The target was a DUF1801 domain-containing protein from Cutibacterium avidum.

Target sequence: MSDLLNETLRTHPNLVLVWKWNMPMLTDHGSFIASWSASAKHLALAFEAATLDAFTERIIDEGYTRSKKMWQVRWDQPVPWPLIDDMLGHAIEAKKDCTTFWAR

Starting antibody Fv, with heavy (HC) and light (LC) chains each numbered sequentially: VH: QVQLKQSGAELVRPGASVKLSCKASGYTFTDHVINWLKKRPGQGLEWIARIDPEDGRAYYNENFKDKATLTAEKSSSNVYMQLSSLTSEDSAVYFCARPTRWSIDNLYYGMDVWGTGTTVTVSS VL: DIVMTQSQKFMSTSGGDRVSITCKTSQNVRSDVAWFQQKPGQSPKLLIYSASNRHTGVSDRFTGSGSGTEFIFTISYAQSEDLADYFCHQLYSYPPTFGAGTKLELK

Predicted structure:
Amino acid sequence: MSDLLNETLRTHPNLVLVWKWNMPMLTDHGSFIASWSASAKHLALAFEAATLDAFTERIIDEGYTRSKKMWQVRWDQPVPWPLIDDMLGHAIEAKKDCTTFWAR
Amino acid sequence: QVQLKQSGAELVRPGASVKLSCKASGYTFTDHVINWLKKRPGQGLEWIARIDPEDGRAYYNENFKDKATLTAEKSSSNVYMQLSSLTSEDSAVYFCARPTRWSIDNLYYGMDVWGTGTTVTVSS
Amino acid sequence: DIVMTQSQKFMSTSGGDRVSITCKTSQNVRSDVAWFQQKPGQSPKLLIYSASNRHTGVSDRFTGSGSGTEFIFTISYAQSEDLADYFCHQLYSYPPTFGAGTKLELK
Repeated sequence: MSDLLNETLRTHPNLVLVWKWNMPMLTDHGSFIASWSASAKHLALAFEAATLDAFTERIIDEGYTRSKKMWQVRWDQPVPWPLIDDMLGHAIEAKKDCTTFWAR
Repeated sequence: QVQLKQSGAELVRPGASVKLSCKASGYTFTDHVINWLKKRPGQGLEWIARIDPEDGRAYYNENFKDKATLTAEKSSSNVYMQLSSLTSEDSAVYFCARPTRWSIDNLYYGMDVWGTGTTVTVSS
Repeated sequence: DIVMTQSQKFMSTSGGDRVSITCKTSQNVRSDVAWFQQKPGQSPKLLIYSASNRHTGVSDRFTGSGSGTEFIFTISYAQSEDLADYFCHQLYSYPPTFGAGTKLELK
């Protein structure tokens, strides 16, 4: 069991882990909130574009990188819990009435 | 063995600039960021900045963005910090440090390898 | 910035006693606190990470505890080699910040 997943669910207990396309995904009421994937140099945190766009300035200002669909956190940077928590909260609120897996 | 070797002590005049070096050995230089920290007597350490040696990108503490400039030289495995417009407040011991690498199964992050420190004295 | 407060600037030991140092944070930092030892003229040495985990090779005389906003570092049987400066450090959010330190002295 990953420590990242455990800590995330401890602070956001209404999120549900599901596996889709062989990837772990956090959902709320069956709707996608976030996922992650690991590479050699970083963790990639995937959110839908609306959430990434809302936080892009803060991601860059706090010394992280945004790629097209992901926020990248290097393994030799601190885990950005304040930013993770705010982005999760934003996505949860934005999708609270969403009845589909993806927003649209 | 993983080591960070720092340049020797500097005695400089107010208004001048100084360039400090930190040489990494015992690991793949481009796999870890390097942090720089300032220590004055009776005060806590202050984090200045970090640099990714692979692309030279640096991220600075707001309080040091007009004071410090970080660069990296892959060919020599050196990281440099230039301090500009020196005043007596810049007299300190400066450390470079390498953080750990966390993973999804171990969230620990912290400075585990430290340089030997470089004392900068700005003469009044 | 997150303020790390070590209220005691100095602590005294007669040797063999238990010494505890407290670090308070200005906001919740989860368990993202480390403790360092620094002797004069030397680099800081990591002792405790993630509030309670000993770094490799660190004596079990050193322990850490706490979460959130209050953290405690304890030396169970203080020895002469433990005379040093001890400081807490948070890596919860940028910028990383440090306590001013507590100097352990011989009584």

All structures and binding effects here are model predictions, and experiments might show something different.

The variant HC T30D/D52E/N106Y was expected to be a much weaker binder than the starting design. Originally, HC Thr30 made a backbone hydrogen bond to target Lys41, HC Asp52 formed a salt bridge with target Arg74, and HC Asn106 only grazed target Asp3. Glutamate kept the charge at position 52 while lengthening its reach, but the variant could not be placed reliably on the target, and no single mutation could be blamed.

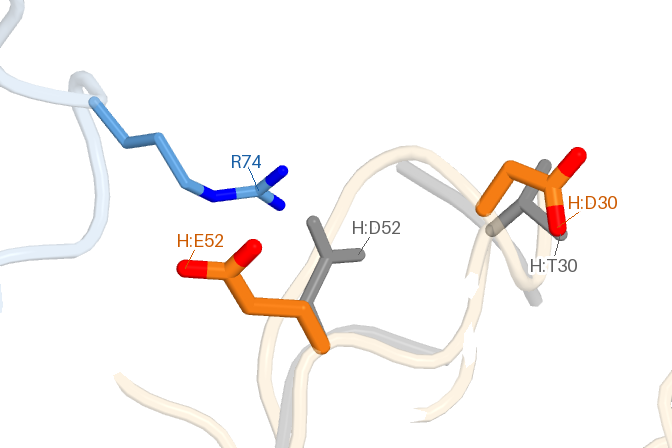
HC D52E and T30D near target Arg74, with old side chains in gray, new ones in orange and target residues in blue. Here and below, any dashes link polar atoms that lie close in one sampled model; the description keeps to bonds found in a majority of the models.

Combining HC D31P/L107S with LC L91T was also expected to hurt badly. HC Asp31 and LC Leu91 had been marginal contacts, whereas HC Leu107, in CDR-H3, lay against Asp3 and Leu4 of the target's N-terminal helix. Serine would offer little of that nonpolar surface, and proline could strain CDR-H1. With no dependable model of the complex, both explanations remained guesses.

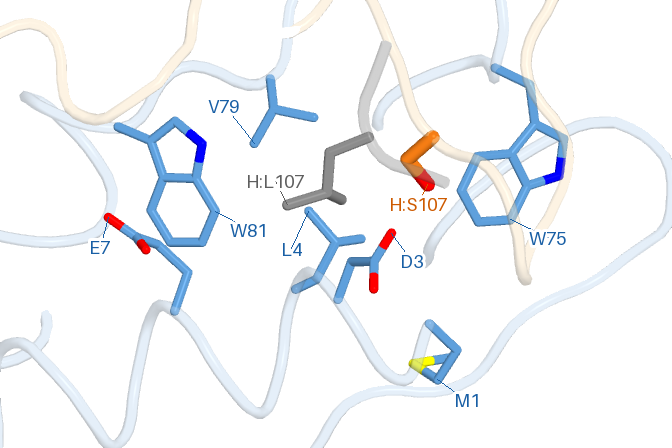
HC L107S among target residues including Asp3, Leu4, Glu7 and Trp75.

LC R30L alone was expected to give a far weaker binder. This CDR-L1 arginine had formed salt bridges with target Glu7 and Asp85 and rested against target Trp81. Leucine could supply neither salt bridge, and no clear binding pose emerged. Pairing with the two acids apparently outweighed any repulsion from nearby target Arg10.

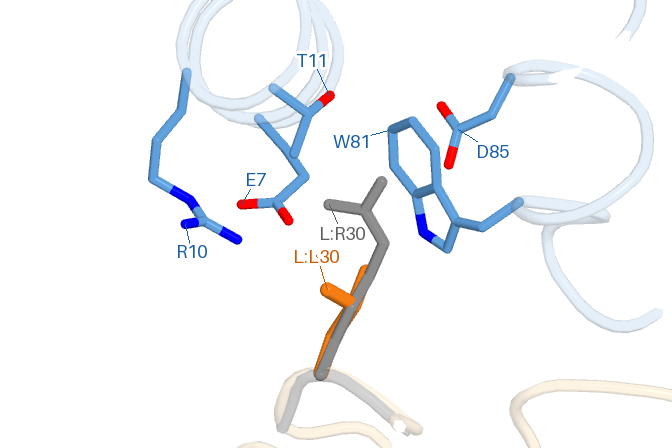
LC R30L, overlaid on the parent's pose, with target Glu7, Arg10, Thr11, Trp81 and Asp85.

HC D31L/D52F/D105S was expected to hurt severely. It removed three negative charges, including the HC Asp52 partner of target Arg74. The other two aspartates had been peripheral, with HC Asp105 just reaching the target's first three residues. The variant's placement was uncertain, so lost charge could not be separated from added bulk.

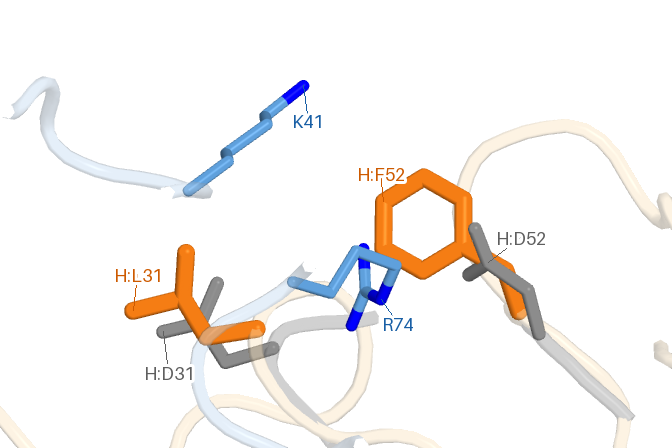
HC D52F and D31L beside target Lys41 and Arg74.

With HC P99G/W102F/S103D, all in CDR-H3, the expectation was again a much weaker binder. HC Trp102 had nestled among target Leu43, Val73, Trp75 and Val79 and hydrogen-bonded to the backbone of Trp75 and Gln77, while HC Pro99 lay against target Asp76. Phenylalanine is smaller than tryptophan and lacks its ring NH, and glycine loosens a loop. Either change, or the new charge at 103, might explain why no reliable pose was found.

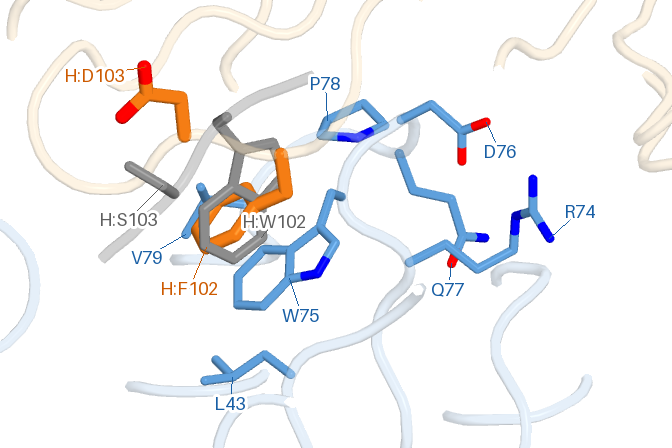
HC W102F and S103D, overlaid on the parent's pose, with target Leu43 and Arg74 through Val79.

HC W102M/S103F together with LC R30F was expected to hurt greatly. Flexible methionine replaced the broad ring of HC Trp102, and phenylalanine removed the charge that LC Arg30 had offered to target Glu7 and Asp85. The complex was unresolved. Given the earlier leucine result, the LC mutation might have been sufficient, so this said little about methionine itself.

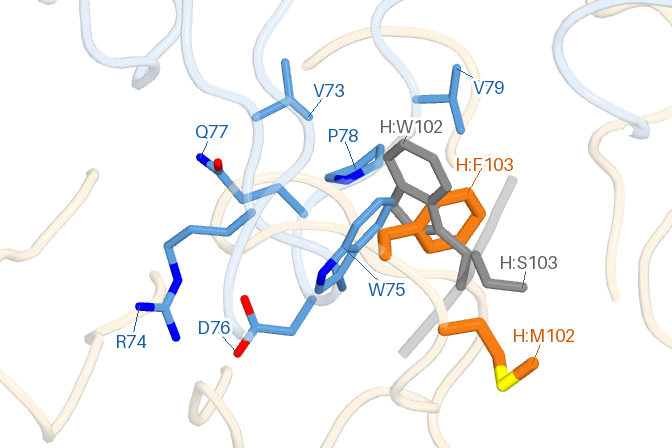
HC W102M and S103F, overlaid on the parent's pose, with target Val73 through Val79.

HC D31S/V33S/R50D was expected to be a stronger binder, and it replaced the starting design as the parent. HC Ser33 kept valine's backbone hydrogen bond and close contact with target Asp76, while position 31 stayed marginal. HC Arg50 had bonded to the backbone of target Gly63 and touched Gln77, whereas Asp50 only brushed target Arg74. Elsewhere, HC Asp52 gained a salt bridge with target Lys41, and LC Tyr94 gained a hydrogen bond to target Gln77. Smaller side chains and an acid near Arg74 may have let the loops settle better, although no mutation was isolated.

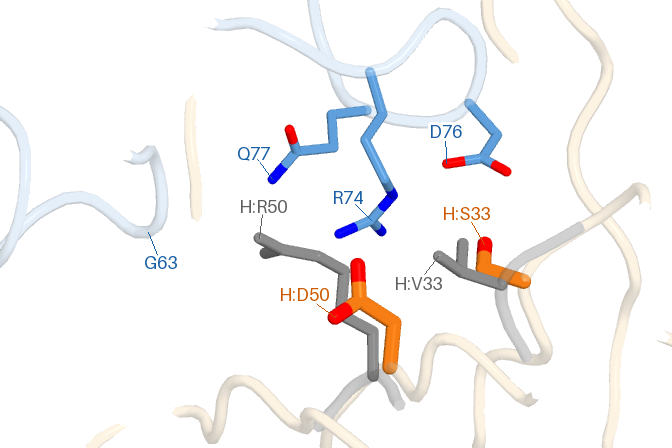
HC V33S and R50D with target Gly63, Arg74, Asp76 and Gln77.

On this new parent, HC S33L was expected to hurt substantially. Leucine preserved the backbone hydrogen bond to target Asp76 and added contact with target Arg74, but the bond between LC Tyr94 and target Gln77 disappeared. That bond had also been absent with the original valine, suggesting that extra bulk in this polar spot disturbed the neighboring fit.

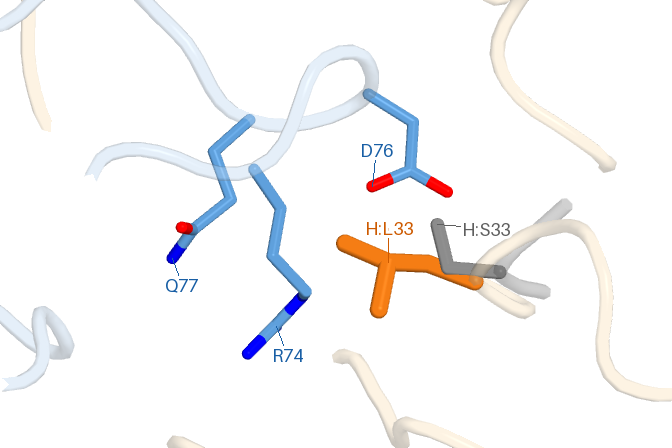
HC S33L beside target Arg74, Asp76 and Gln77.

HC G110A was expected to help and was carried forward. Neither glycine nor alanine at this CDR-H3 position made a persistent contact with the target, so the contacts did not explain the gain. Alanine restricts the backbone more than glycine and may have steadied the loop next to HC Tyr109.

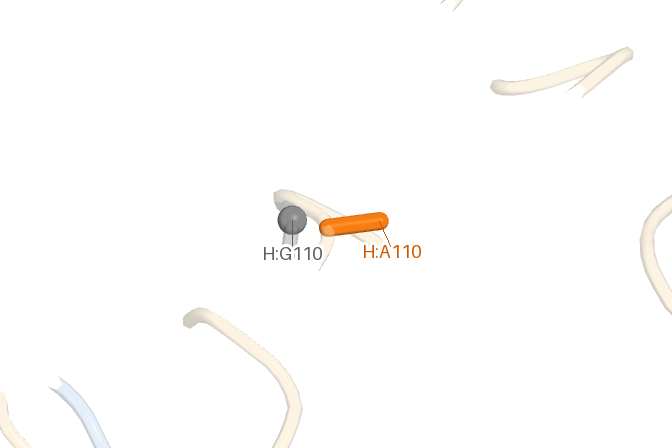
HC G110A, with no target residue close enough to be drawn.

The variant HC S33V/R57Y/W102F was expected to be a far weaker binder than the Ala110 parent. HC Ser33 had hydrogen-bonded to target Asp76, and HC Arg57 had bonded to the backbone of target Tyr64 and contacted Thr65, though it sat near the like charge of Arg74. No trustworthy pose remained. Valine at 33 had allowed one in the starting design, so suspicion fell more on the other two mutations, particularly the repeated loss of HC Trp102.

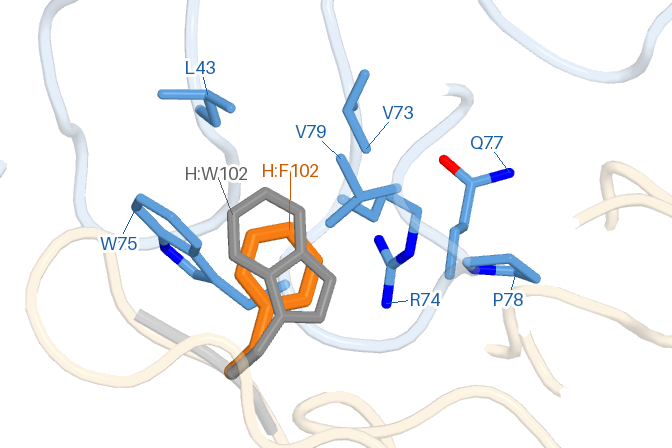
HC W102F with target residues including Leu43, Val73, Trp75 and Val79.

HC D52V was expected to leave binding about the same, and the parent was kept. Valine gave up the salt bridges to target Lys41 and Arg74 but stayed in contact with Arg74, which now paired with HC Asp50. The neighboring acid probably compensated. That backup had been unavailable in the earlier variants at position 52, which still carried Arg50.

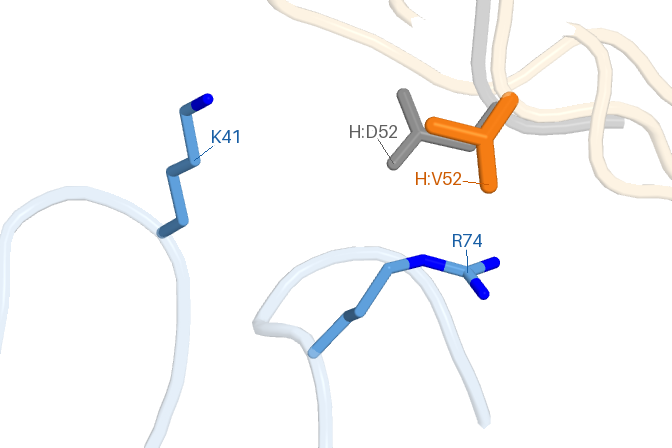
HC D52V next to target Lys41 and Arg74.

A much weaker binder was expected from HC E54Q/L107H/Y109Q. HC Glu54 had formed a salt bridge with target Lys41, and HC Leu107 had covered target Asp3 and Leu4. HC Tyr109 had lain along the target loop from Asp76 to Pro78, hydrogen-bonding to the Asp76 backbone. The mutations removed a charge, a nonpolar contact and an aromatic ring at once, and without a reliable pose their shares were unknown.

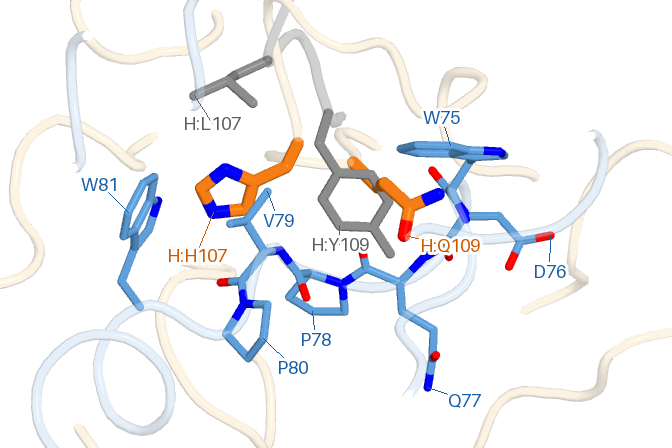
HC L107H and Y109Q, overlaid on the parent's pose, with target Trp75 through Trp81.

HC S103R was expected to hurt. Serine and arginine alike only skimmed target Trp75, so the contacts offered no explanation. A large side chain between HC Trp102 and Ile104 may have disturbed the loop without gaining a partner.

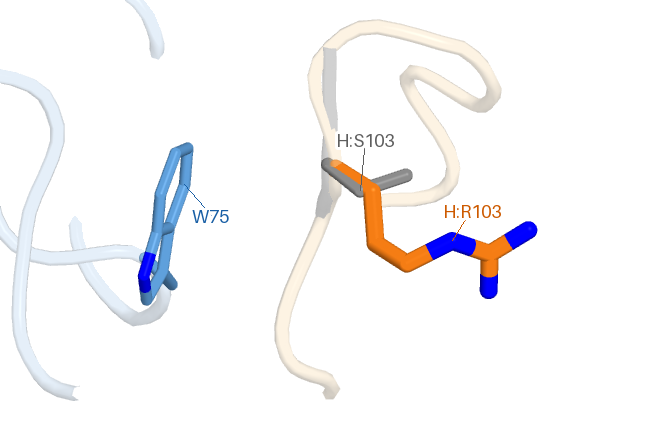
HC S103R near target Trp75.

For LC R30T, the expectation was a far weaker binder. In the parent, LC Arg30 paired with target Glu7 and Asp85, hydrogen-bonded to Thr11 and leaned on Trp81. Threonine is polar but short and uncharged, and the variant had no well-defined pose. Together with the leucine and phenylalanine variants, this pointed to a need for a long, positively charged side chain.

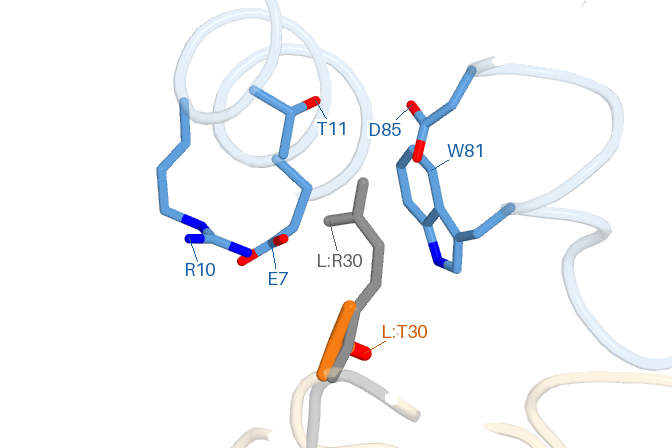
LC R30T, overlaid on the parent's pose, with target Glu7, Arg10, Thr11, Trp81 and Asp85.

LC L91W was expected to be a weaker binder. Leucine in this CDR-L3 position had hardly reached target Pro78, while tryptophan sat firmly against it. The added contact did not account for the outcome, though the large ring may have crowded neighboring antibody loops.

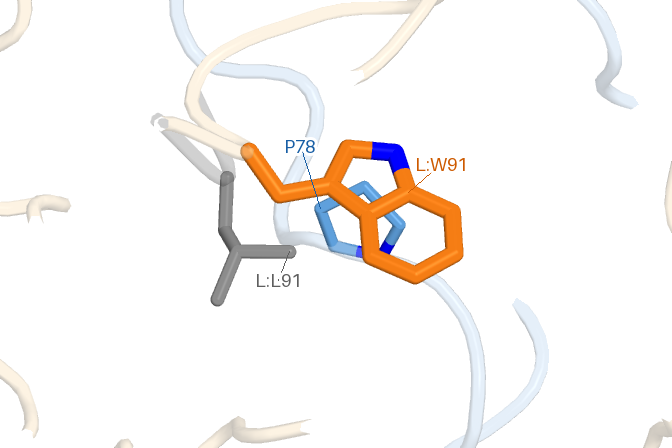
LC L91W beside target Pro78.

LC Y94F was expected to hurt as well. The CDR-L3 tyrosine had contacted target Gly63, Tyr64, Gln77 and Pro78 and hydrogen-bonded to Gln77. Phenylalanine, lacking only the hydroxyl, held none of these steadily. HC Trp102 also lost touch with target Val73, while HC Arg57 was no longer close to target Arg74. The hydroxyl probably fixed the ring between the two target loops.

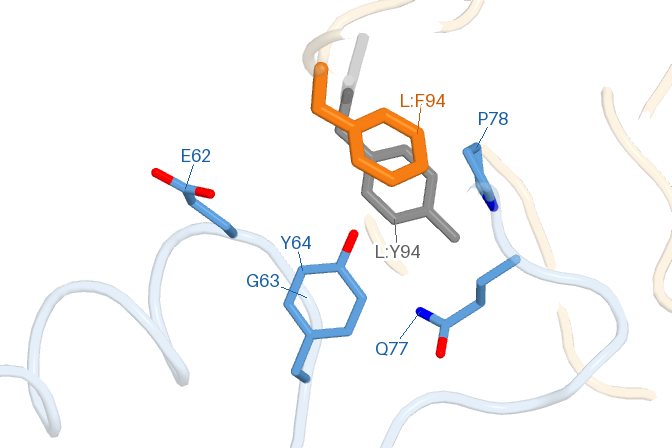
LC Y94F with target Glu62, Gly63, Tyr64, Gln77 and Pro78.

LC D32L was expected to give a stronger binder and was adopted. Like aspartate, leucine at this CDR-L1 position made only slight contact with target Trp81. However, HC Leu107 gained contact with target Glu7, and HC Arg57 no longer lay near target Arg74. That separation had also occurred with LC Y94F, so it was unlikely to be the whole explanation. Removing a negative charge near an aromatic and acidic target surface may have improved the fit.

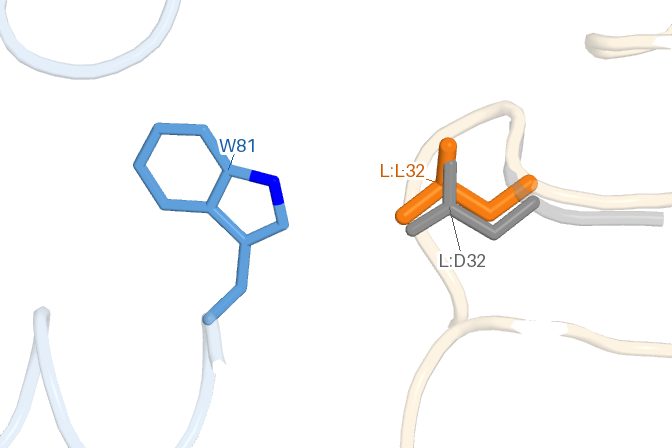
LC D32L near target Trp81.

The best design overall carried HC D31S/V33S/R50D/G110A and LC D32L. It had a confidently modelled interface and was expected to be a much stronger binder than the starting design.

Final sequence: VH: QVQLKQSGAELVRPGASVKLSCKASGYTFTSHSINWLKKRPGQGLEWIADIDPEDGRAYYNENFKDKATLTAEKSSSNVYMQLSSLTSEDSAVYFCARPTRWSIDNLYYAMDVWGTGTTVTVSS VL: DIVMTQSQKFMSTSGGDRVSITCKTSQNVRSLVAWFQQKPGQSPKLLIYSASNRHTGVSDRFTGSGSGTEFIFTISYAQSEDLADYFCHQLYSYPPTFGAGTKLELK

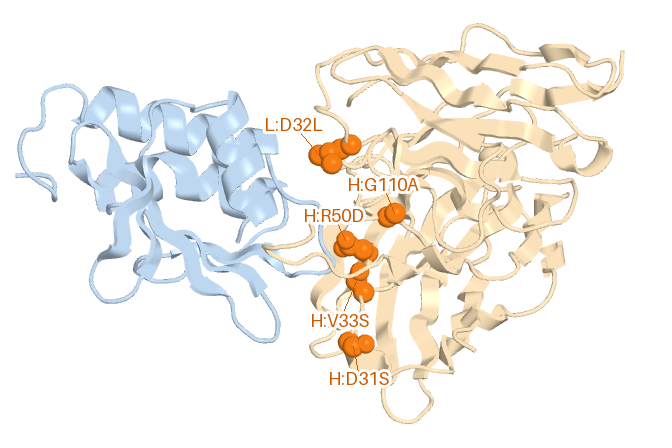
The final complex, with the target in pale blue, the antibody in pale orange and side chains that differ from the start as orange spheres.

The predictions favored a large aromatic at HC 102, with tryptophan fitting among target Leu43, Val73, Trp75 and Val79, although it was never replaced on its own. Around it, HC Ile104 and Leu107 gave nonpolar cover to the N-terminal helix, and HC Pro99 and Tyr109 followed the loop from Asp76 to Pro78. HC Arg101 and Tyr59 bonded to the backbone of target Ala40 and Asp61, respectively.

Single mutations gave clearer support for arginine at LC 30, facing target Glu7 and Asp85, for the tyrosine hydroxyl at LC 94, facing Gln77, and for a small residue such as serine at HC 33, beside Asp76. Target Lys41 and Arg74 were met by acids at HC 50, 52 and 54, with Asp52 dispensable when the other two were present. Alanine at HC 110 and leucine at LC 32 were favored despite little or no direct contact. The predictions argued against neutralizing LC 30, removing the hydroxyl at LC 94, or adding bulk at HC 33, HC 103 or LC 91, even where the larger side chain touched more of the target.